The starting design is a 121-residue nanobody, modelled with all three CDR loops against a patch of helices and loops on a Bacillus transglycosylase SLT domain-containing protein.

Target sequence: MMKKALQYIFILPTLFTLSYVIFTNYEKQKEIKNNKQVISEVAKRYGIPDWIPLSIADHETKFNRKAIGDNGTSFGLFQLHRGGLAPAQLSEESLMDSQINATIAISNMVKSYERGVKKGLADWDLLKYIANTSGWPGNLGGEWTDNNTKYNTGLEQSYQLYK

Starting nanobody: QLQLVESGGGLVQAGGSMRLSCAASGTIFADPMGWHRQAPGKQRELVARILFEYKDYDDSVKGRFTISRDNTKNTVYLQMNSLKVEDTAVYYCAASTRIVGGDIDGPYDYWGQGTQVTVSS

Structure prediction before any mutation:
């Protein structure tokens, strides 16, 4: 009967597809784990609790170091923007390096972190302040208003995962 | 506060070589760093700058000077080869506290005391 041959025709492609999905998910999770470790190490070096940049990178890219946004002008884990934190002199490849990207982003969080703590901000309010005053989408040390509802809603979801 | 201390200056004959060192009191690998020089009666000028793998040189020193960094020692170097009498100056190490607007030449907030380099003919 042809029924057993038809079962193998559908089962074999499905098994290859499942194996491919499992393998690519394993590699993706391994890279995500590595990128989180880089972020935590850099945060420790700069004296920032790691849940802060972890929340921001989760919201920005889900830890995808190869992310390119804003029509090719934002790069890597923290979406460093040309015209903002991304120096024009660094190549796209350098900006997508997890160590370089995290170092630039987190080093620029230090003053906002210190200011936020001095203002008595904690938890969600502190994260919101840092994210909005340290770079994209925020102001590089300028005045800030709490009115970016779409960005803040997404960031709050990441906050719940990493706080 | 970040402190920068230069060393390695001195007297050298024209055509000779010298290496300057700039030791930082803290982590510098995210900070734009540079060497500047000031000759007698002249304004201070940028000689070389570094940020990660990016390096840039004044045209007068290209091919003769090399900037480098050792992050494990928090130290920036300036290797100076084929020295000319015109290279005689006080050499200063400087750092910026952050990168702003895609420009690595943000205000240099921290400066060393300087080290004298004298090139004799």
């Amino acid at each position: 009967m042809m029924k057993k041959a038809l079962q193998y025709i559908f089962i074999l492609p499905t098994l290859f597809t499942l194996s491919y999905v499992i393998f690519t998910n394993y590699e993706k999770q391994k890279e995500i784990k590595n990128n989180k470790q880089v972020i935590s190490e850099v945060a420790k070096r700069y004296g920032i609790p790691d849940w802060i940049p972890l929340s921001i990178a989760d919201h920005e890219t889900k830890f995808n170091r190869k992310a390119i946004g804003d029509n090719g002008t934002s790069f890597g884990l923290f979406q460093l923007h040309r015209g903002g934190l991304a120096p024009a002199q660094l190549s796209e490849e350098s900006l997508m390096d997890s160590q370089i990207n995290a170092t630039i982003a987190i080093s620029n969080m230090v003053k906002s972190y210190e200011r936020g703590v001095k203002k008595g901000l904690a938890d969600w309010d502190l994260l919101k302040y840092i994210a909005n005053t340290s770079g994209w989408p925020g102001n590089l040390g300028g005045e800030w208003t709490d009115n970016n509802t779409k960005y803040n809603t997404g960031l709050e979801q990441s906050y719940q995962l990493y706080k | 506060q970040l402190q920068l201390v230069e060393s390695g200056g001195g007297l050298v004959q024209a055509g000779g070589s010298m290496r300057l060192s700039c030791a930082a009191s803290g982590t510098i690998f995210a900070d734009p760093m540079g060497w500047h020089r000031q000759a007698p009666g002249k304004q201070r000028e940028l000689v070389a700058r570094i940020l990660f793998e990016y390096k840039d040189y004044d045209d007068s020193v290209k091919g003769r000077f090399t900037i480098s960094r050792d992050n494990t020692k928090n130290t920036v170097y300036l290797q100076m080869n084929s020295l000319k009498v015109e290279d005689t100056a006080v050499y200063y190490c400087a750092a910026s506290t952050r990168i702003v607007g895609g420009d690595i030449d943000g205000p240099y907030d921290y400066w060393g005391q300087g080290t004298q380099v004298t090139v004799s003919s």

Numbering is sequential along each chain, not by an antibody scheme. In CDR1, Phe29 rests on target Arg45 and Thr103. In CDR2, Phe52 covers target Ile100, Thr103 and Ile104, Glu53 hydrogen-bonds to target Ser94, and Leu51 and Tyr54 meet target Pro87 and Gln89, respectively. CDR3 reaches that same pair through Ile99 and Ile104, while its Gly101 and Gly102 form backbone hydrogen bonds with target Gly84 and Ala88. All structures and effects on binding described here are calculated, not measured.

The first mutant, Leu51Asn with Arg98His and Gly102Tyr, is predicted to weaken binding greatly. It has no reliable pose, so only the old contacts offer clues. Arg98 had no stable partner, but asparagine may suit target Pro87 less well than nonpolar leucine, and tyrosine may crowd the backbone pairing with target Ala88.

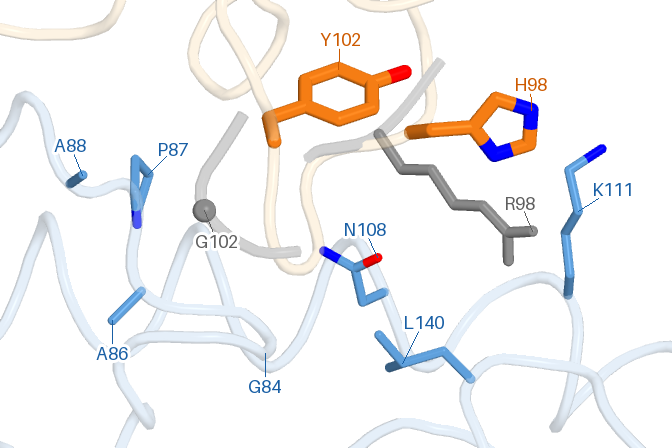
Gly102Tyr and Arg98His overlaid on the earlier pose, with old side chains gray, new ones orange, and target residues including Ala88 and Asn108 blue. Each close-up shows one of several predicted models, with close polar atoms joined by dashes; the description keeps to bonds found in a majority of the models.

Phe52Ser, Glu53Phe, Val100Thr and Gly101Tyr together are strongly disfavored by the calculation. The mutant cannot be placed confidently. Plausibly, serine leaves target Ile100 and Ile104 uncovered, phenylalanine forfeits the bond to target Ser94, and tyrosine obstructs the approach to target Gly84.

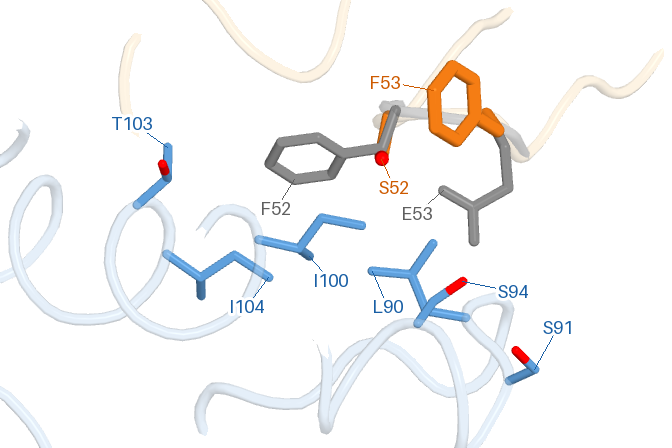
Phe52Ser and Glu53Phe on the earlier pose, with target Ser94, Ile100, Thr103 and Ile104.

Combining Glu53Asp, Tyr54Phe and Arg98Ala is predicted to strengthen binding, and this mutant becomes the running best. The shorter acid still bonds to target Ser94, and the ring lies on target Gln89 without its hydroxyl. Binder position 98 has no lasting contact before or after, so these contacts do not explain the gain.

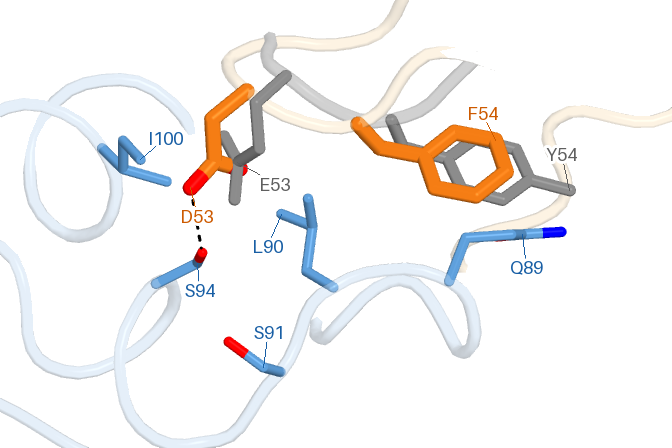
Glu53Asp and Tyr54Phe with target Gln89, Leu90 and Ser94.

With Asp31Ile, Ser96Leu and Thr97Val added, the nanobody is far less likely to bind, by the model. None of the replaced polar residues held the target steadily, and no dependable pose emerges, leaving the loss unexplained.

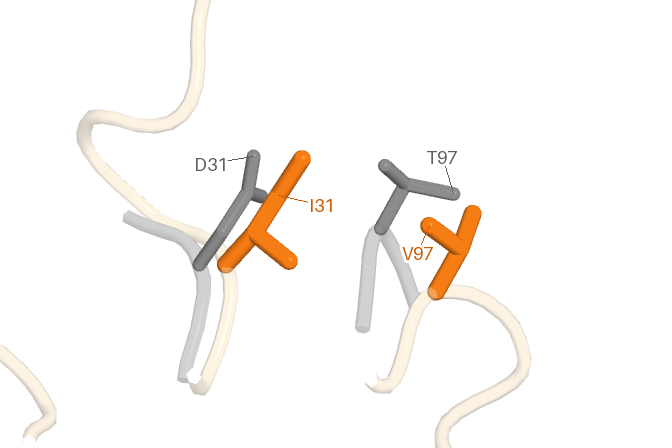
Thr97Val and Asp31Ile, with no target residue near enough to draw.

The calculation also heavily disfavors Asp31Ile with Val100Pro and Tyr108Pro. Of these binder residues, only Val100 had a steady contact, with target Leu140. The new placement is uncertain; the prolines might distort CDR3, although Asp31Ile is shared with the preceding mutant.

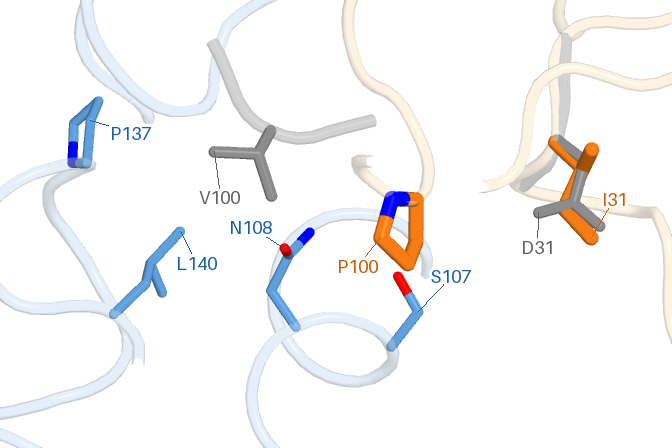
Val100Pro and Asp31Ile on the earlier pose, with target Ser107, Asn108 and Leu140.

Ser96Leu, Thr97Val and Tyr108Pro leave predicted binding essentially unchanged, and are not kept. None of these positions engages the target steadily in either design. Their tolerance casts suspicion on Asp31Ile in the two preceding losses, without isolating it.

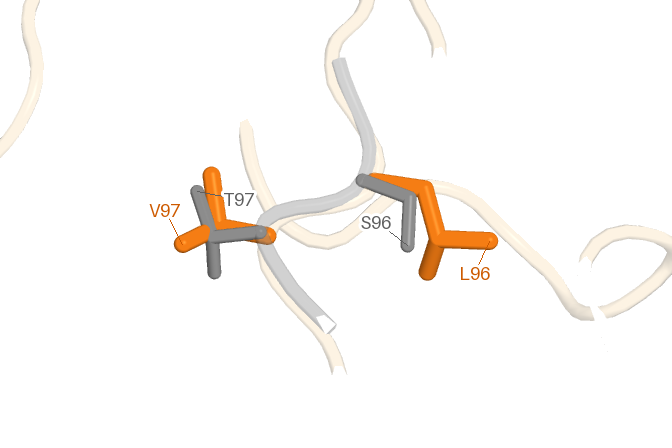
Ser96Leu and Thr97Val, with no target residue within drawing range.

A mutant carrying Asp31Ile, Thr97Val and Val100Pro is predicted to bind more weakly than the running best. Binder position 100 trades target Leu140 for the polar Asn108, perhaps a poorer partner for a nonpolar side chain. Ile31 and Val97 find no stable contact in compensation.

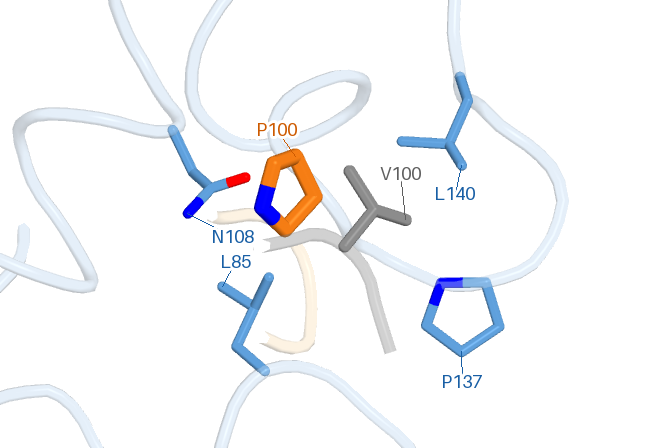
Val100Pro with target Leu85, Asn108, Pro137 and Leu140.

Ala30Val, Asp53Asn, Phe54Ser and Val100Ile make binding much less likely, by the model. No pose is trustworthy. Possible causes include losing the ring on target Gln89, neutralizing the partner of target Ser94, and adding bulk near target Tyr46 and Leu140.

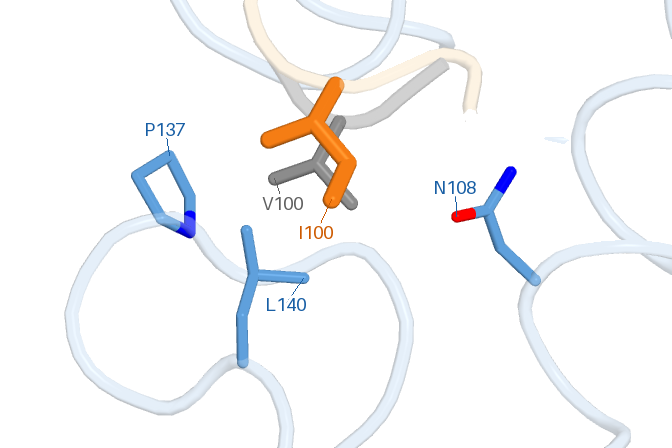
Val100Ile with target Asn108, Pro137 and Leu140.

Gly102Pro, Asp103Gly and Asp105Gly are jointly disfavored by the calculation. In the running best, Gly102 only grazes the target loop between Gly84 and Gln89, and both aspartates brush that glutamine. Afterwards only position 103 keeps its light contact. Proline restricts the backbone while glycines loosen it, which may unsettle CDR3.

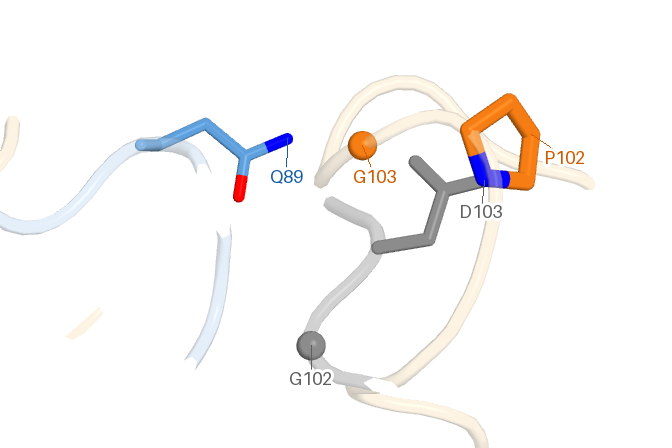
Gly102Pro and Asp103Gly with target Gln89, the old binder overlaid on the new pose.

Phe29Tyr with Phe54Asn and Gly102Val is predicted to weaken binding sharply. The model finds no convincing placement. The mutations add a hydroxyl to the ring on target Arg45 and Thr103, remove the ring on target Gln89, and introduce branching beside the target loop; any could contribute.

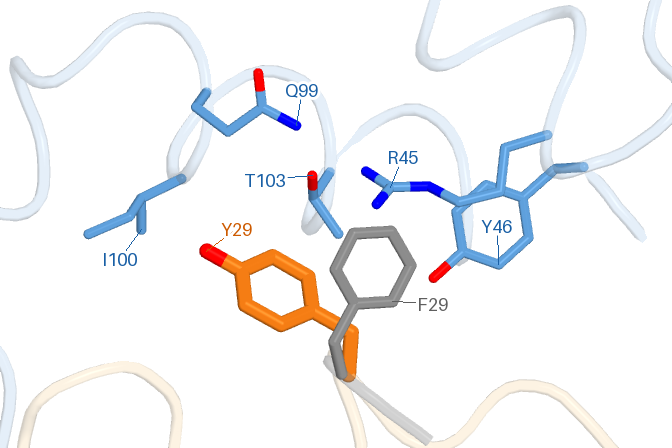
Phe29Tyr with target Arg45, Tyr46 and Thr103.

The calculation favors Pro32Ile with Ser96Leu, and both are carried forward. Neither position holds the target before or after, but the pose shifts. Binder Asp31 gains hydrogen bonds to target Tyr46 and Ser107, while Leu51 leaves target Pro87 and Phe52 loses target Leu90 and Ile104. The benefit is probably indirect, through how these residues support the loops.

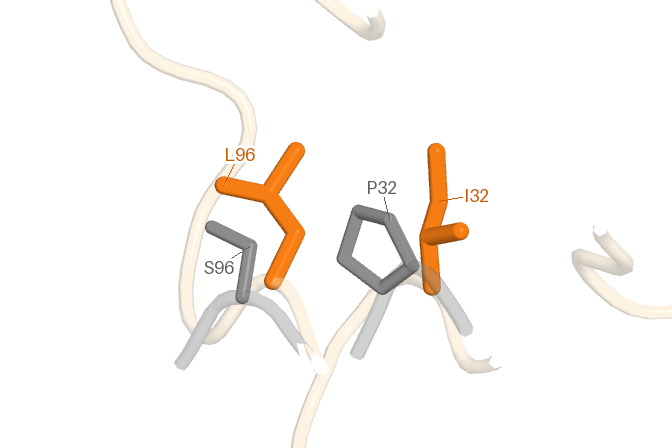
Pro32Ile and Ser96Leu, the old binder overlaid on the new pose, with no target residue close enough to show.

Against this new running best, Val100Thr, Gly101Ser, Gly102Arg and Ile104Thr are predicted to weaken binding severely. Beforehand, Gly102 pairs with the backbone of target Gly84, Val100 touches target Leu140, and binder Ile104 lies across target Pro87 and Gln89. The mutant lacks a reliable pose, possibly because it crowds the backbone pairing and makes the flanking contacts more polar.

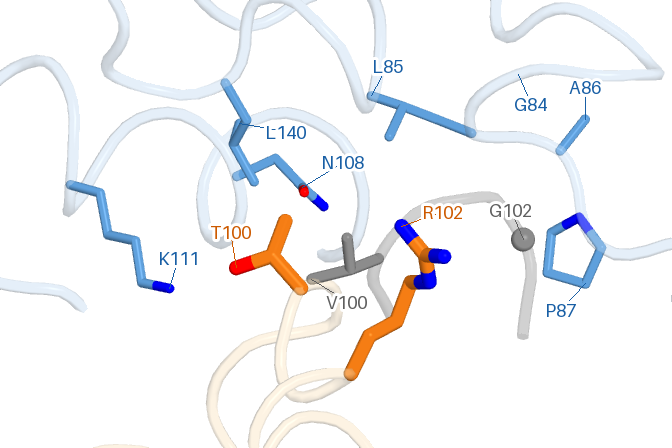
Gly102Arg and Val100Thr on the earlier pose, with target Gly84, Pro87 and Leu140.

Ala98Thr with Gly102Leu is far less likely to bind, by the model. Ala98 had been tucked against target Ser107, and Gly102 bonded to target Gly84. The new contacts cannot be assigned, but either site may lack room for a larger side chain.

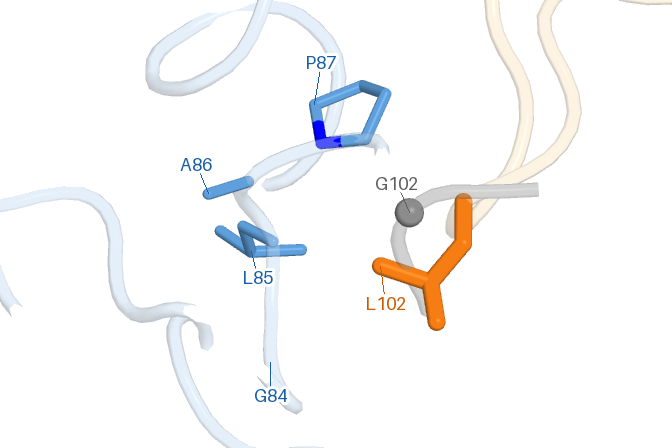
Gly102Leu with target Gly84, Leu85, Ala86 and Pro87.

Asp31Ile, Thr97Val, Ile99Leu and Val100Pro together are predicted to strengthen binding, and all enter the running best. Position 31 exchanges its hydrogen bonds for packing on target Thr103, Ile104 and Ser107. Leu99 keeps target Pro87 but loses target Ile104 and a backbone bond to Asn108. Pro100 only skims target Asn108 and Leu140, and Val97 remains peripheral. Binder Ile28 and Phe29 gain contacts with target Tyr46, while CDR2 gives up some packing.

Three of these mutations were disfavored together earlier. The intervening shift in pose may have brought position 31 within reach of the target helix, although Ile99Leu could also account for the difference.

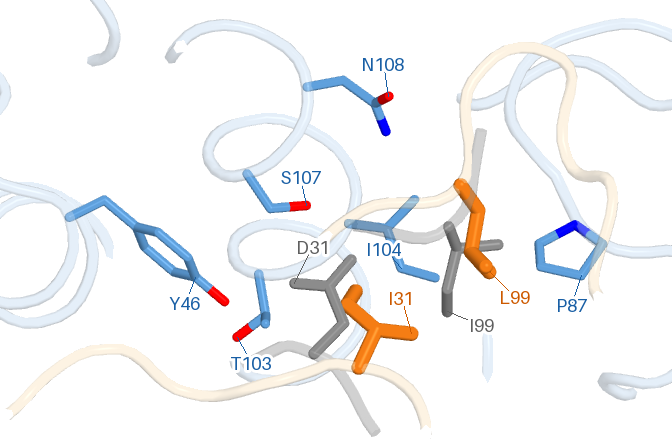
Asp31Ile and Ile99Leu with target Tyr46, Pro87, Thr103, Ile104 and Ser107.

Thr27Tyr with Phe54Asn is disfavored by the calculation. Position 27 stays in glancing contact with target Arg45. Asn54 still lies against target Gln89 and adds a hydrogen bond to its backbone, which may not repay the lost aromatic surface, though the two mutations are not separated.

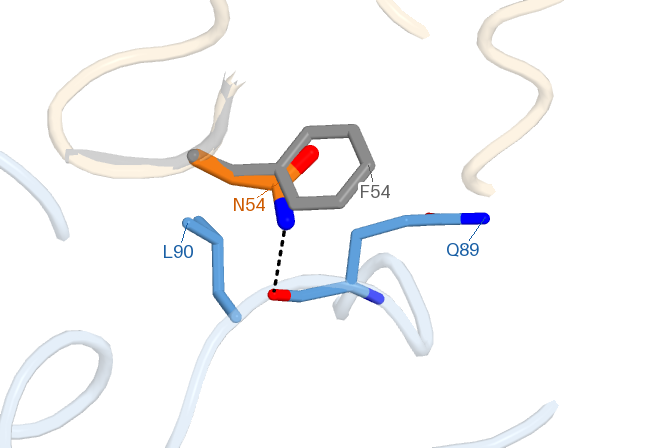
Phe54Asn with target Gln89 and Leu90.

The best design overall carries Asp31Ile, Pro32Ile, Glu53Asp, Tyr54Phe, Ser96Leu, Thr97Val, Arg98Ala, Ile99Leu and Val100Pro. It is strongly favored over the start by the calculation, and its interface is confidently predicted.

Final nanobody: QLQLVESGGGLVQAGGSMRLSCAASGTIFAIIMGWHRQAPGKQRELVARILFDFKDYDDSVKGRFTISRDNTKNTVYLQMNSLKVEDTAVYYCAALVALPGGDIDGPYDYWGQGTQVTVSS

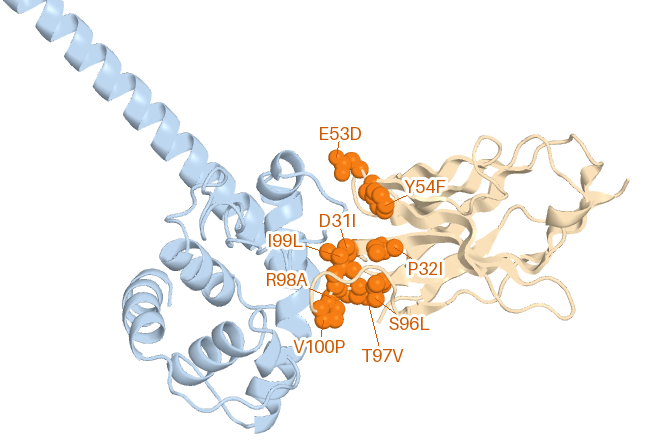
The final complex, with the target pale blue, the binder pale orange and side chains that differ from the start as orange spheres.

Against this target, the predictions favor nonpolar cover for the helices: binder Ile28 and Phe29 at target Tyr46 and Arg45, and binder Ile31 and Phe52 over target Thr103 and Ile104. Along the target loop, they favor leucines at binder positions 51 and 99 on Pro87, and an aromatic residue at 54 and isoleucine at 104 on Gln89. An acid at 53 supplies the hydrogen bond to target Ser94, a small alanine at 98 fits against target Ser107 and Asn108, and glycine at 102 pairs with target Gly84.

The predictions argue against replacing binder Gly101 or Gly102, or exchanging the rings at 52 and 54 for small polar side chains, although each such mutation was tested only alongside others. They also favor judging a mutation in context, since Ile31 appears in a favored mutant only after changes at positions 32 and 96 have shifted the pose.